Designing a minibinder against a Crp/Fnr family transcriptional regulator

The target is a Crp/Fnr family transcriptional regulator from Betaproteobacteria: MSADAQDRLPQHLLDAIAPHGLTRNFAANAILINEGDTTDSLYILLRGRVKIYASSDDGRELVLSEYGPGEYFGELSIDGERRSASIKAIEACSCRVVQGSELRQLMADHPDFAMHLTRKLIRMVRRLTEQVRSMALQDVYGRMVRVLTELSEPAGEERLLRHKLTQQDIADRVGASREMVNRVMKELTAGGYIGQREGRLVILKKLPAAW

The starting design is a 94-residue minibinder: SRRDILEFLEFLADVFDDVNNIVDRFADNNDDDDSGFFYRVLAEVRDAIKYILKFFSLFVEYGDDDGDDAAEVLAAIEALRERIDRREERRRRS

Backbone model:
Amino acid sequence: MSADAQDRLPQHLLDAIAPHGLTRNFAANAILINEGDTTDSLYILLRGRVKIYASSDDGRELVLSEYGPGEYFGELSIDGERRSASIKAIEACSCRVVQGSELRQLMADHPDFAMHLTRKLIRMVRRLTEQVRSMALQDVYGRMVRVLTELSEPAGEERLLRHKLTQQDIADRVGASREMVNRVMKELTAGGYIGQREGRLVILKKLPAAW
Amino acid sequence: SRRDILEFLEFLADVFDDVNNIVDRFADNNDDDDSGFFYRVLAEVRDAIKYILKFFSLFVEYGDDDGDDAAEVLAAIEALRERIDRREERRRRS
């Protein structure tokens, strides 16, 4: 999960942006931005969670990142270029939506916002590059270990996933078929490495370096 | 600052070189069945870099008080943009 405190807008910037734009609400699973849209708007997430994802020709999804409250997105369309990935509400969301014309003025008036955006974009490039490297150099098992570790929190000697995720949700984050993920999950369960606790996956002991 | 932008551009160029090396290694060893998402994420990296370059161009143009320093930064931006475009053309032709 990339909900870094550095990616959240500091309160003074949230206050500076507040007079601009309109608050919009989105139901769970509503698409906020479609791939290929040319809308020039910034979205600031006030409540809820969203995912940024790409679709393949066969209808599969790859989740590129997730955002929580205080974070923002849509900045890649500031200059009217087509949006490169879709954004969907994971749960009911509330966003402040600022039009691109106002965004230029905000950046001129608030150089620290421009710098915040720059650093956020650099971190995004780093993360996506690591994902490319992982896809090229790691097998499905290695990618799955990385994803499960990223999505979990320590709980003593164990790790508990922060959210209830289906095997399809995990496959979408690994970039593999649900069937492959299911096979690996069954083997890890049989080995005593993972289990379920109140509908959440738990990592019971350190996952092997290779399978 | 202008120094900060030049440092970011060096970082982006390094990332672009790393990505190209990864792509070359992947292309040498792949079949296309598993590669769809690889190229989607690769496209996202290139789009993000291009977006940052456009953002820097706008930032330099609107805040430009020092013509010589601005010209150096804009030239560096354009050089990297052309490298990215040239690589994309090569991929499309092959």

The site centres on a helical stretch of the target running from Leu103 to Ala136. Beside it lie strands bearing Ala54, Leu62 and Leu64, and polar loops bearing Glu35, Arg83 and Ser84. The binder meets this surface with its first two helices. Every structure and binding outcome here comes from computation, not experiment. Each round edits the running best, which is initially the starting design.

Round 1. The edits are Phe37Leu/Val41Leu, in the binder's second helix. Phe37 lies against target Ser56, Arg60, Glu61, Leu62 and Gly175, and Val41 against Gln131, Val132 and Met135. Versus the running best, this variant is predicted to be the stronger binder. Leu37 keeps the same partners, while Leu41 also reaches target Leu62. Binder Leu42 now meets Val132, although binder Lys54 loses its salt bridge to Asp79. The leucines may fit better between the target's strand and helix, but neither can be credited alone. Both are carried forward.

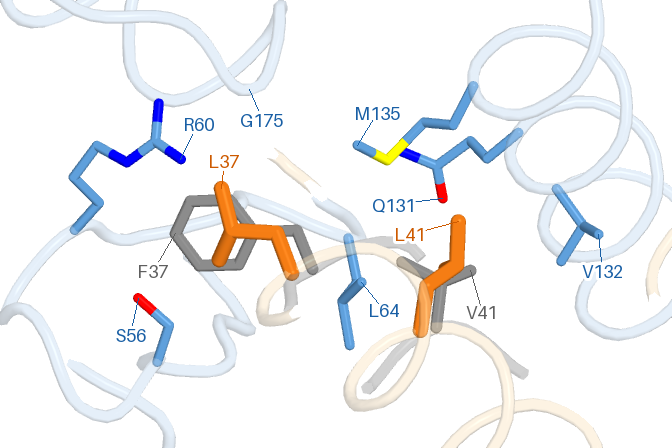
Phe37Leu/Val41Leu near target Ser56, Arg60, Val132 and Met135, with old side chains in gray, new ones in orange and target residues in blue. Throughout, dashed lines are the polar contacts of just the one model drawn; a bond that most other predictions lack is treated as absent in the text.

Round 2. Ile49Met changes a second-helix residue that rests on target Val125. When it is introduced, the modelled complex is about as tight as before. Met49 only grazes Val125, but binder Ile52 picks up that residue and binder Phe55 meets Thr118. Neighbouring side chains seem to compensate for the looser contact. Ile49 stays.

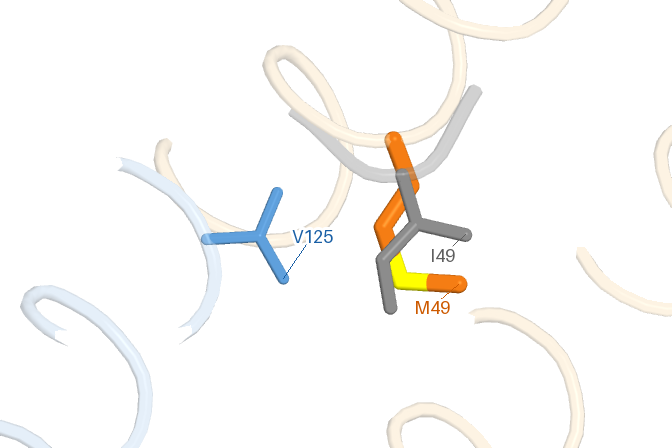
Ile49Met beside target Val125.

Round 3. The edits are Asp34Lys/Tyr51Arg/Lys54Gln. Asp34, in a binder loop, forms salt bridges with target Arg60 and Arg143. Tyr51 lies against Glu75, Leu76 and Leu121 and hydrogen-bonds to the Leu76 backbone, while Lys54 touches Ile78 and Asp79. With these edits in place, predicted binding is roughly unchanged. Lys34 touches Met135 and bonds to its backbone, Gln54 keeps only Ile78, and Arg51 gives up the tyrosine's contacts. Lys34 and Arg51 also sit near like charges, target Arg143 and Arg83 respectively. The contacts do not explain why this costs so little. None of the edits is kept.

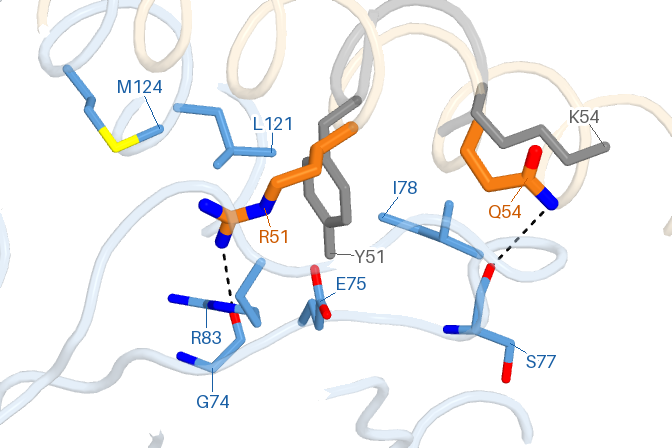
Tyr51Arg/Lys54Gln near target Glu75, Ile78, Arg83 and Leu121.

Round 4. In Leu41Phe/Asp47Glu, the original leucine sits among target Leu62, Gln131, Val132 and Met135, and the aspartate hydrogen-bonds to Ser84. The binder bearing these edits is expected to stick far less well than the running best. No reliable bound arrangement emerges. A rigid ring may crowd the space around position 41, or the longer acid may disturb the bond to Ser84, and this round cannot separate the two. Both edits are dropped.

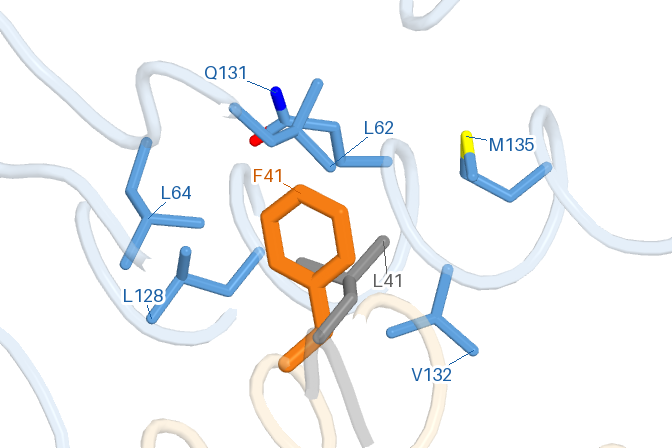
Leu41Phe among target Leu62, Gln131, Val132 and Met135.

Round 5. Val15Phe enlarges a first-helix residue that contacts target Val125 and Thr129. Versus the running best, the variant is predicted to be the weaker binder. Phe15 keeps Val125 but trades Thr129 for Arg126. The ring probably cannot settle where the compact valine fits between the helices. Val15 is retained.

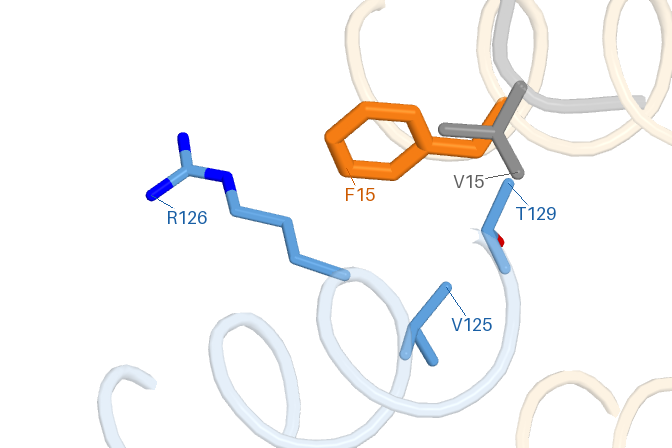
Val15Phe near target Val125, Arg126 and Thr129.

Round 6. Leu41Asn replaces the binder leucine lying between target Leu62, Gln131, Val132 and Met135. When it is introduced, the computed complex is much weaker, and the binder has no dependable placement. Asparagine is close to leucine in size, but its amide needs hydrogen-bond partners. Burying it in this largely nonpolar patch probably costs both hydration and hydrophobic contact. Leu41 stays.

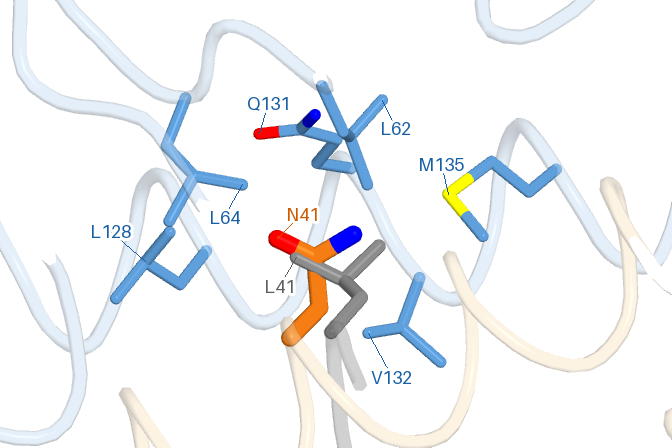
Leu41Asn surrounded by target Leu62, Leu64, Leu128, Val132 and Met135.

Round 7. The edits are Leu37Ala/Tyr51Asp. Leu37 covers target Ser56, Arg60, Glu61, Leu62 and Gly175, while Tyr51 rests on Glu75, Leu76 and Leu121 and bonds to the Leu76 backbone. With this pair in place, the binder is predicted to bind far worse. Its position on the target becomes uncertain. Alanine would leave the strand poorly covered, and aspartate would bring a negative charge near Glu75. Either could matter, though round 3 suggests that the tyrosine itself is replaceable. Neither edit is kept.

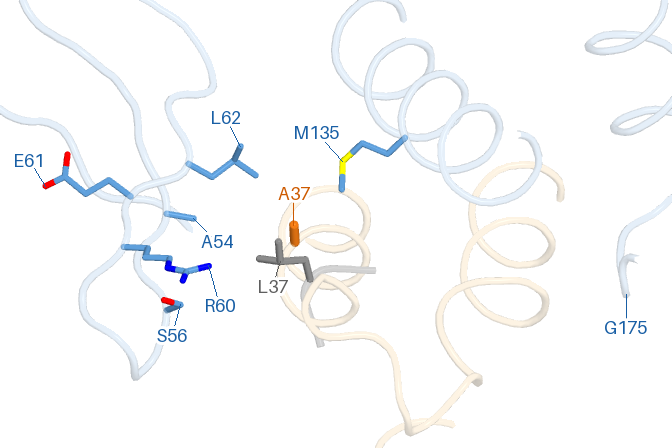
Leu37Ala near target Ser56, Arg60, Glu61 and Leu62.

Round 8. Arg40His/Glu44Leu/Val45Ala alters the middle of the second helix. Arg40 touches target Ala54 and Ser55 and bonds to the backbones of Ser55 and Ser84. Glu44 lies against Leu64 and hydrogen-bonds to Ser84 and the Ala85 backbone, and Val45 touches Leu128. The binder bearing these edits is expected to hold on far more weakly than the running best. No trustworthy complex is obtained. Shorter reach at 40, lost hydrogen bonds at 44 and reduced packing at 45 may all contribute. The set is discarded.

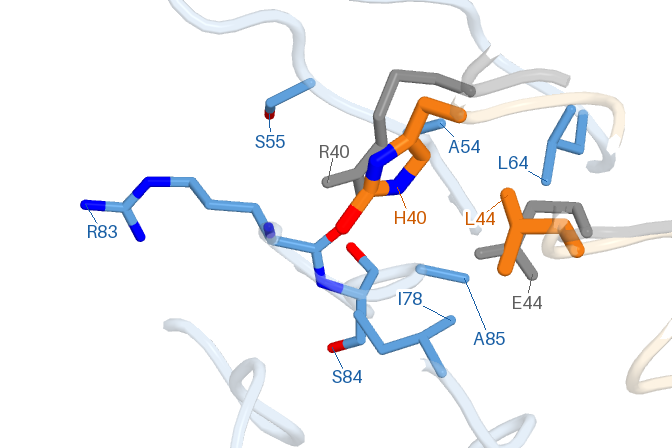
Arg40His/Glu44Leu near target Ala54, Ser55, Leu64, Ser84 and Ala85.

Round 9. Phe38Asn replaces a second-helix ring that lies on target Val132 and Ala136. Versus the running best, the variant is predicted to be a much weaker binder. The prediction settles on no clear binding position. These target side chains offer an amide no hydrogen bonds, so the likely cause is the loss of a sizeable hydrophobic cover. Phe38 remains.

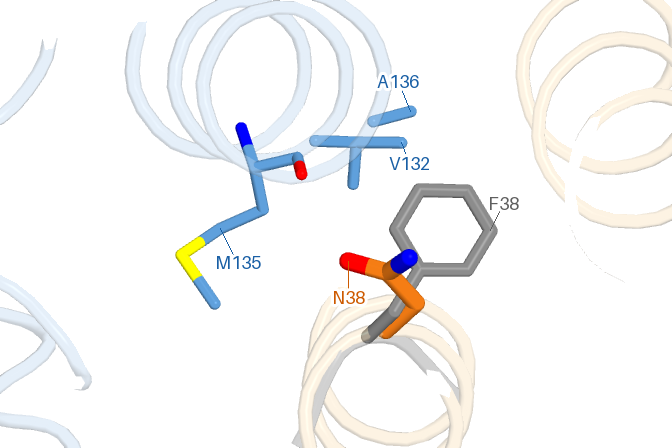
Phe38Asn beside target Val132, Met135 and Ala136.

Round 10. Ser35Leu changes a residue at the start of the binder's second helix that has no consistent contact with the target. When it is introduced, the modelled complex is weaker. Leu35 makes no lasting contact either, but others shift: binder Val19 gains Thr129 and Val132, and Leu41 gains Leu64, while Phe11 loses Ile122, Val15 loses Val125 and Leu37 loses Arg60. Serine often stabilizes the start of a helix, so the effect may be indirect, through the binder's shape. Ser35 stays.

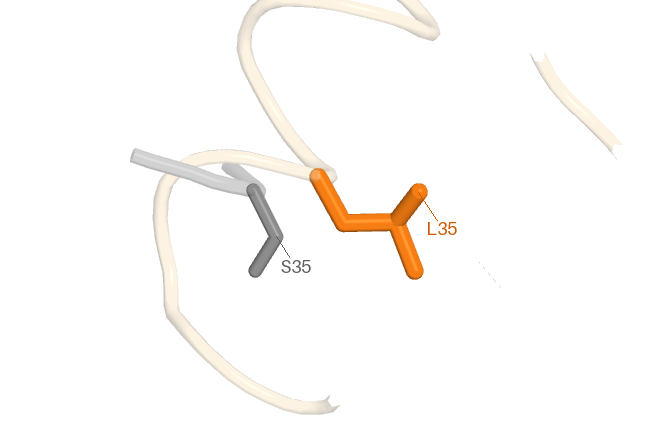
Ser35Leu, with no target residue near enough to be drawn.

Round 11. Glu44Asp shortens the binder side chain that touches target Leu64 and hydrogen-bonds to Ser84 and the Ala85 backbone. With this edit in place, predicted binding is far worse, and no convincing docked structure appears. The charge is unchanged, which points to reach or shape. Aspartate may fall short of the loop and hold its charge too near nonpolar surface, and it is also a poorer helix former. Glu44 is retained.

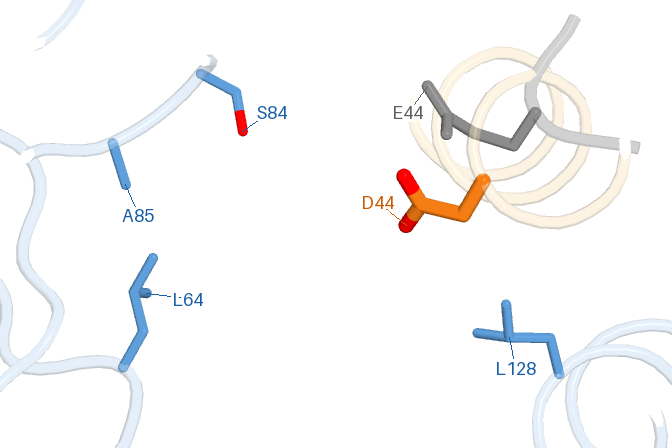
Glu44Asp near target Leu64, Ser84, Ala85 and Leu128.

Round 12. Tyr62Gln changes a residue late in the binder's second helix that only brushes target Ala108. The binder bearing it is predicted to stick better than the running best. Gln62 is just as peripheral, lightly touching target Arg104, so the contacts do not explain the gain. Glutamine may simply suit an exposed helical position. The edit is carried forward.

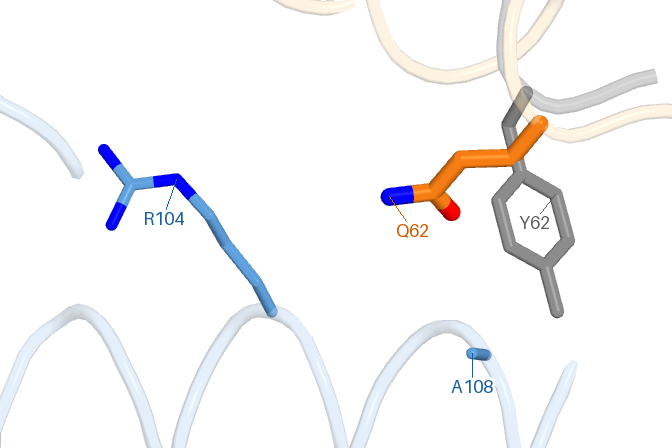
Tyr62Gln near target Arg104 and Ala108.

Round 13. The edits are Arg40Lys/Phe55Leu/Leu58Phe. Arg40 forms a salt bridge with target Glu35, touches Ala54 and bonds to the Ser55 and Ser84 backbones. Binder Phe55 lies on Met107, Ala114, Leu117 and Thr118, while Leu58 has no persistent partner. Versus the running best, this variant is predicted to be the stronger binder. Lys40 keeps the salt bridge and the Ser55 bond. Leu55 releases Ala114, and Phe58 now covers both Ala114 and Met107. Binder Leu37 gains target Ala54 and Ser55, and Leu41 gains Leu64, though a few contacts elsewhere lapse. Moving the ring along the helix may spread the hydrophobic packing, but no edit is tested alone. All three are carried forward.

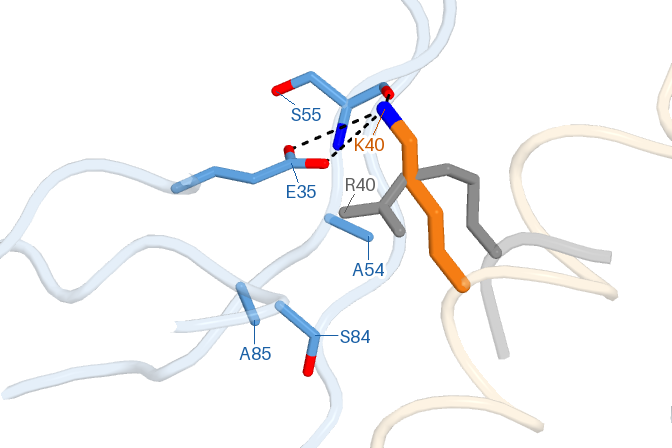
Arg40Lys near target Glu35, Ala54, Ser55 and Ser84.

Round 14. Leu37Asp replaces the binder leucine now spread across target Ala54, Ser55, Ser56, Arg60, Glu61 and Leu62. When it is introduced, the computed complex is much weaker. Asp37 forms a salt bridge with Arg60 but otherwise holds only Leu62, and several contacts along the target's helix rearrange. An ion pair apparently cannot repay the loss of broad packing on the strands. Leu37 stays.

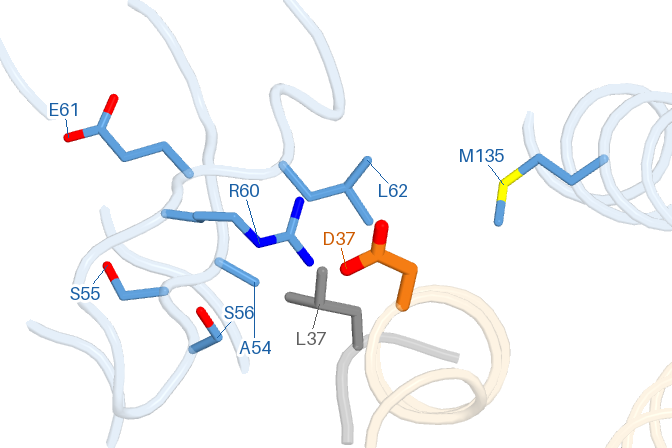
Leu37Asp near target Ala54, Ser56, Arg60 and Leu62.

Round 15. The edits are Gly36Gln/Phe38Leu/Glu44Tyr. Gly36 has no regular target contact, and Phe38 covers Val132, Met135 and Ala136. In the running best, Glu44 now touches Leu64 and Leu128 and pairs with Arg83. With these edits in place, the binder is predicted to bind about equally well. Gln36 touches target Ser56 and hydrogen-bonds to Asp57, and Leu38 keeps the ring's partners. Tyr44 trades the salt bridge for added packing on target Ile52, Leu76, Ala85 and Met124. The gains may be offset by that trade and by binder Leu37 slipping off Ala54 and Glu61. The running best is unchanged.

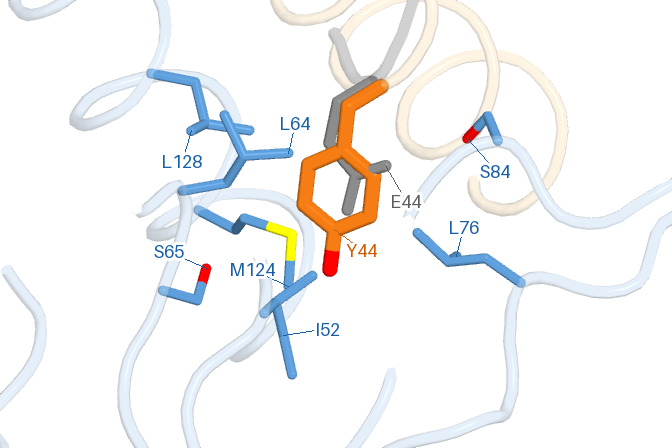
Glu44Tyr among target Ile52, Leu64, Leu76, Met124 and Leu128.

Round 16. In Leu37Gln/Glu44Arg, the original leucine spans the target's strands from Ala54 to Leu62, and the glutamate touches Leu64 and Leu128 and pairs with Arg83. The binder bearing these edits is expected to stick less well than the running best. Gln37 retains only Leu62 and a bond to the Glu61 backbone. Arg44 touches Leu64, Leu76 and Leu128 and bonds to Ser84, but cannot pair with Arg83. Binder Phe38 also loses Met135, and binder Lys54 its salt bridge to Glu81. Thinner packing at 37 and the reversed charge at 44 are both plausible causes. Neither edit is kept.

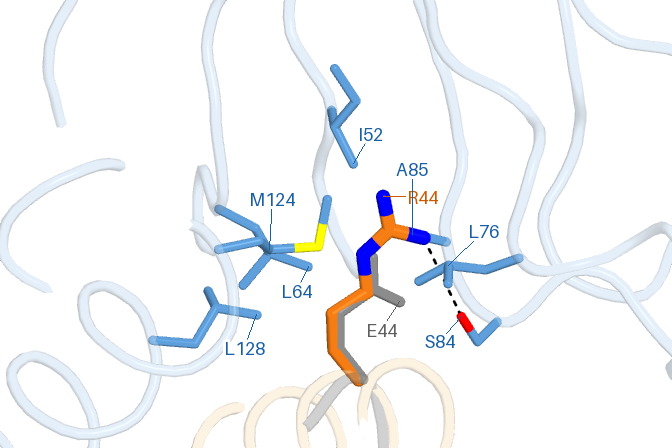
Glu44Arg near target Leu64, Leu76, Ser84 and Leu128.

The overall best is the design from round 13, carrying Phe37Leu/Arg40Lys/Val41Leu/Phe55Leu/Leu58Phe/Tyr62Gln. It is predicted to bind far better than the starting design, and its interface is modelled with confidence.

Its sequence is: SRRDILEFLEFLADVFDDVNNIVDRFADNNDDDDSGLFYKLLAEVRDAIKYILKLFSFFVEQGDDDGDDAAEVLAAIEALRERIDRREERRRRS

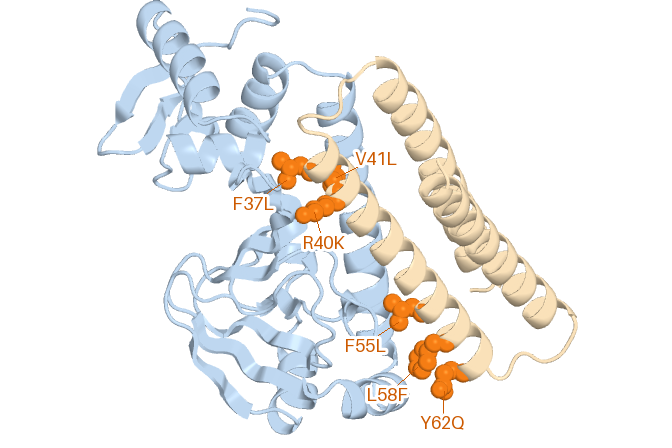
The whole final complex, with the target in pale blue, the binder in pale orange and side chains that differ from the start as orange spheres.

For this target, the predictions favor a hydrophobic stripe along the binder's second helix, anchored at positions 37, 38 and 41. Leucine at 37 covers the target's strands, and leucine at 41 bridges target Leu62 and Leu64 to the helix around Val132. Position 38 needs a sizeable nonpolar group over Val132 and Ala136: phenylalanine, or perhaps leucine. Farther along, the favored design places Leu55 and Phe58 against target Met107, with glutamine at the exposed position 62.

Along the polar edge, the predictions favor a long positive side chain at 40, facing target Glu35. Position 44 seems to need reach, supplied by glutamate toward target Arg83 and Ser84 or, in one combination, by tyrosine toward the nearby nonpolar residues. They disfavor small polar or acidic replacements at 37, 38 and 41, even when a salt bridge forms, as well as aspartate at 44, a bulky ring at 15 and leucine in place of the binder's Ser35.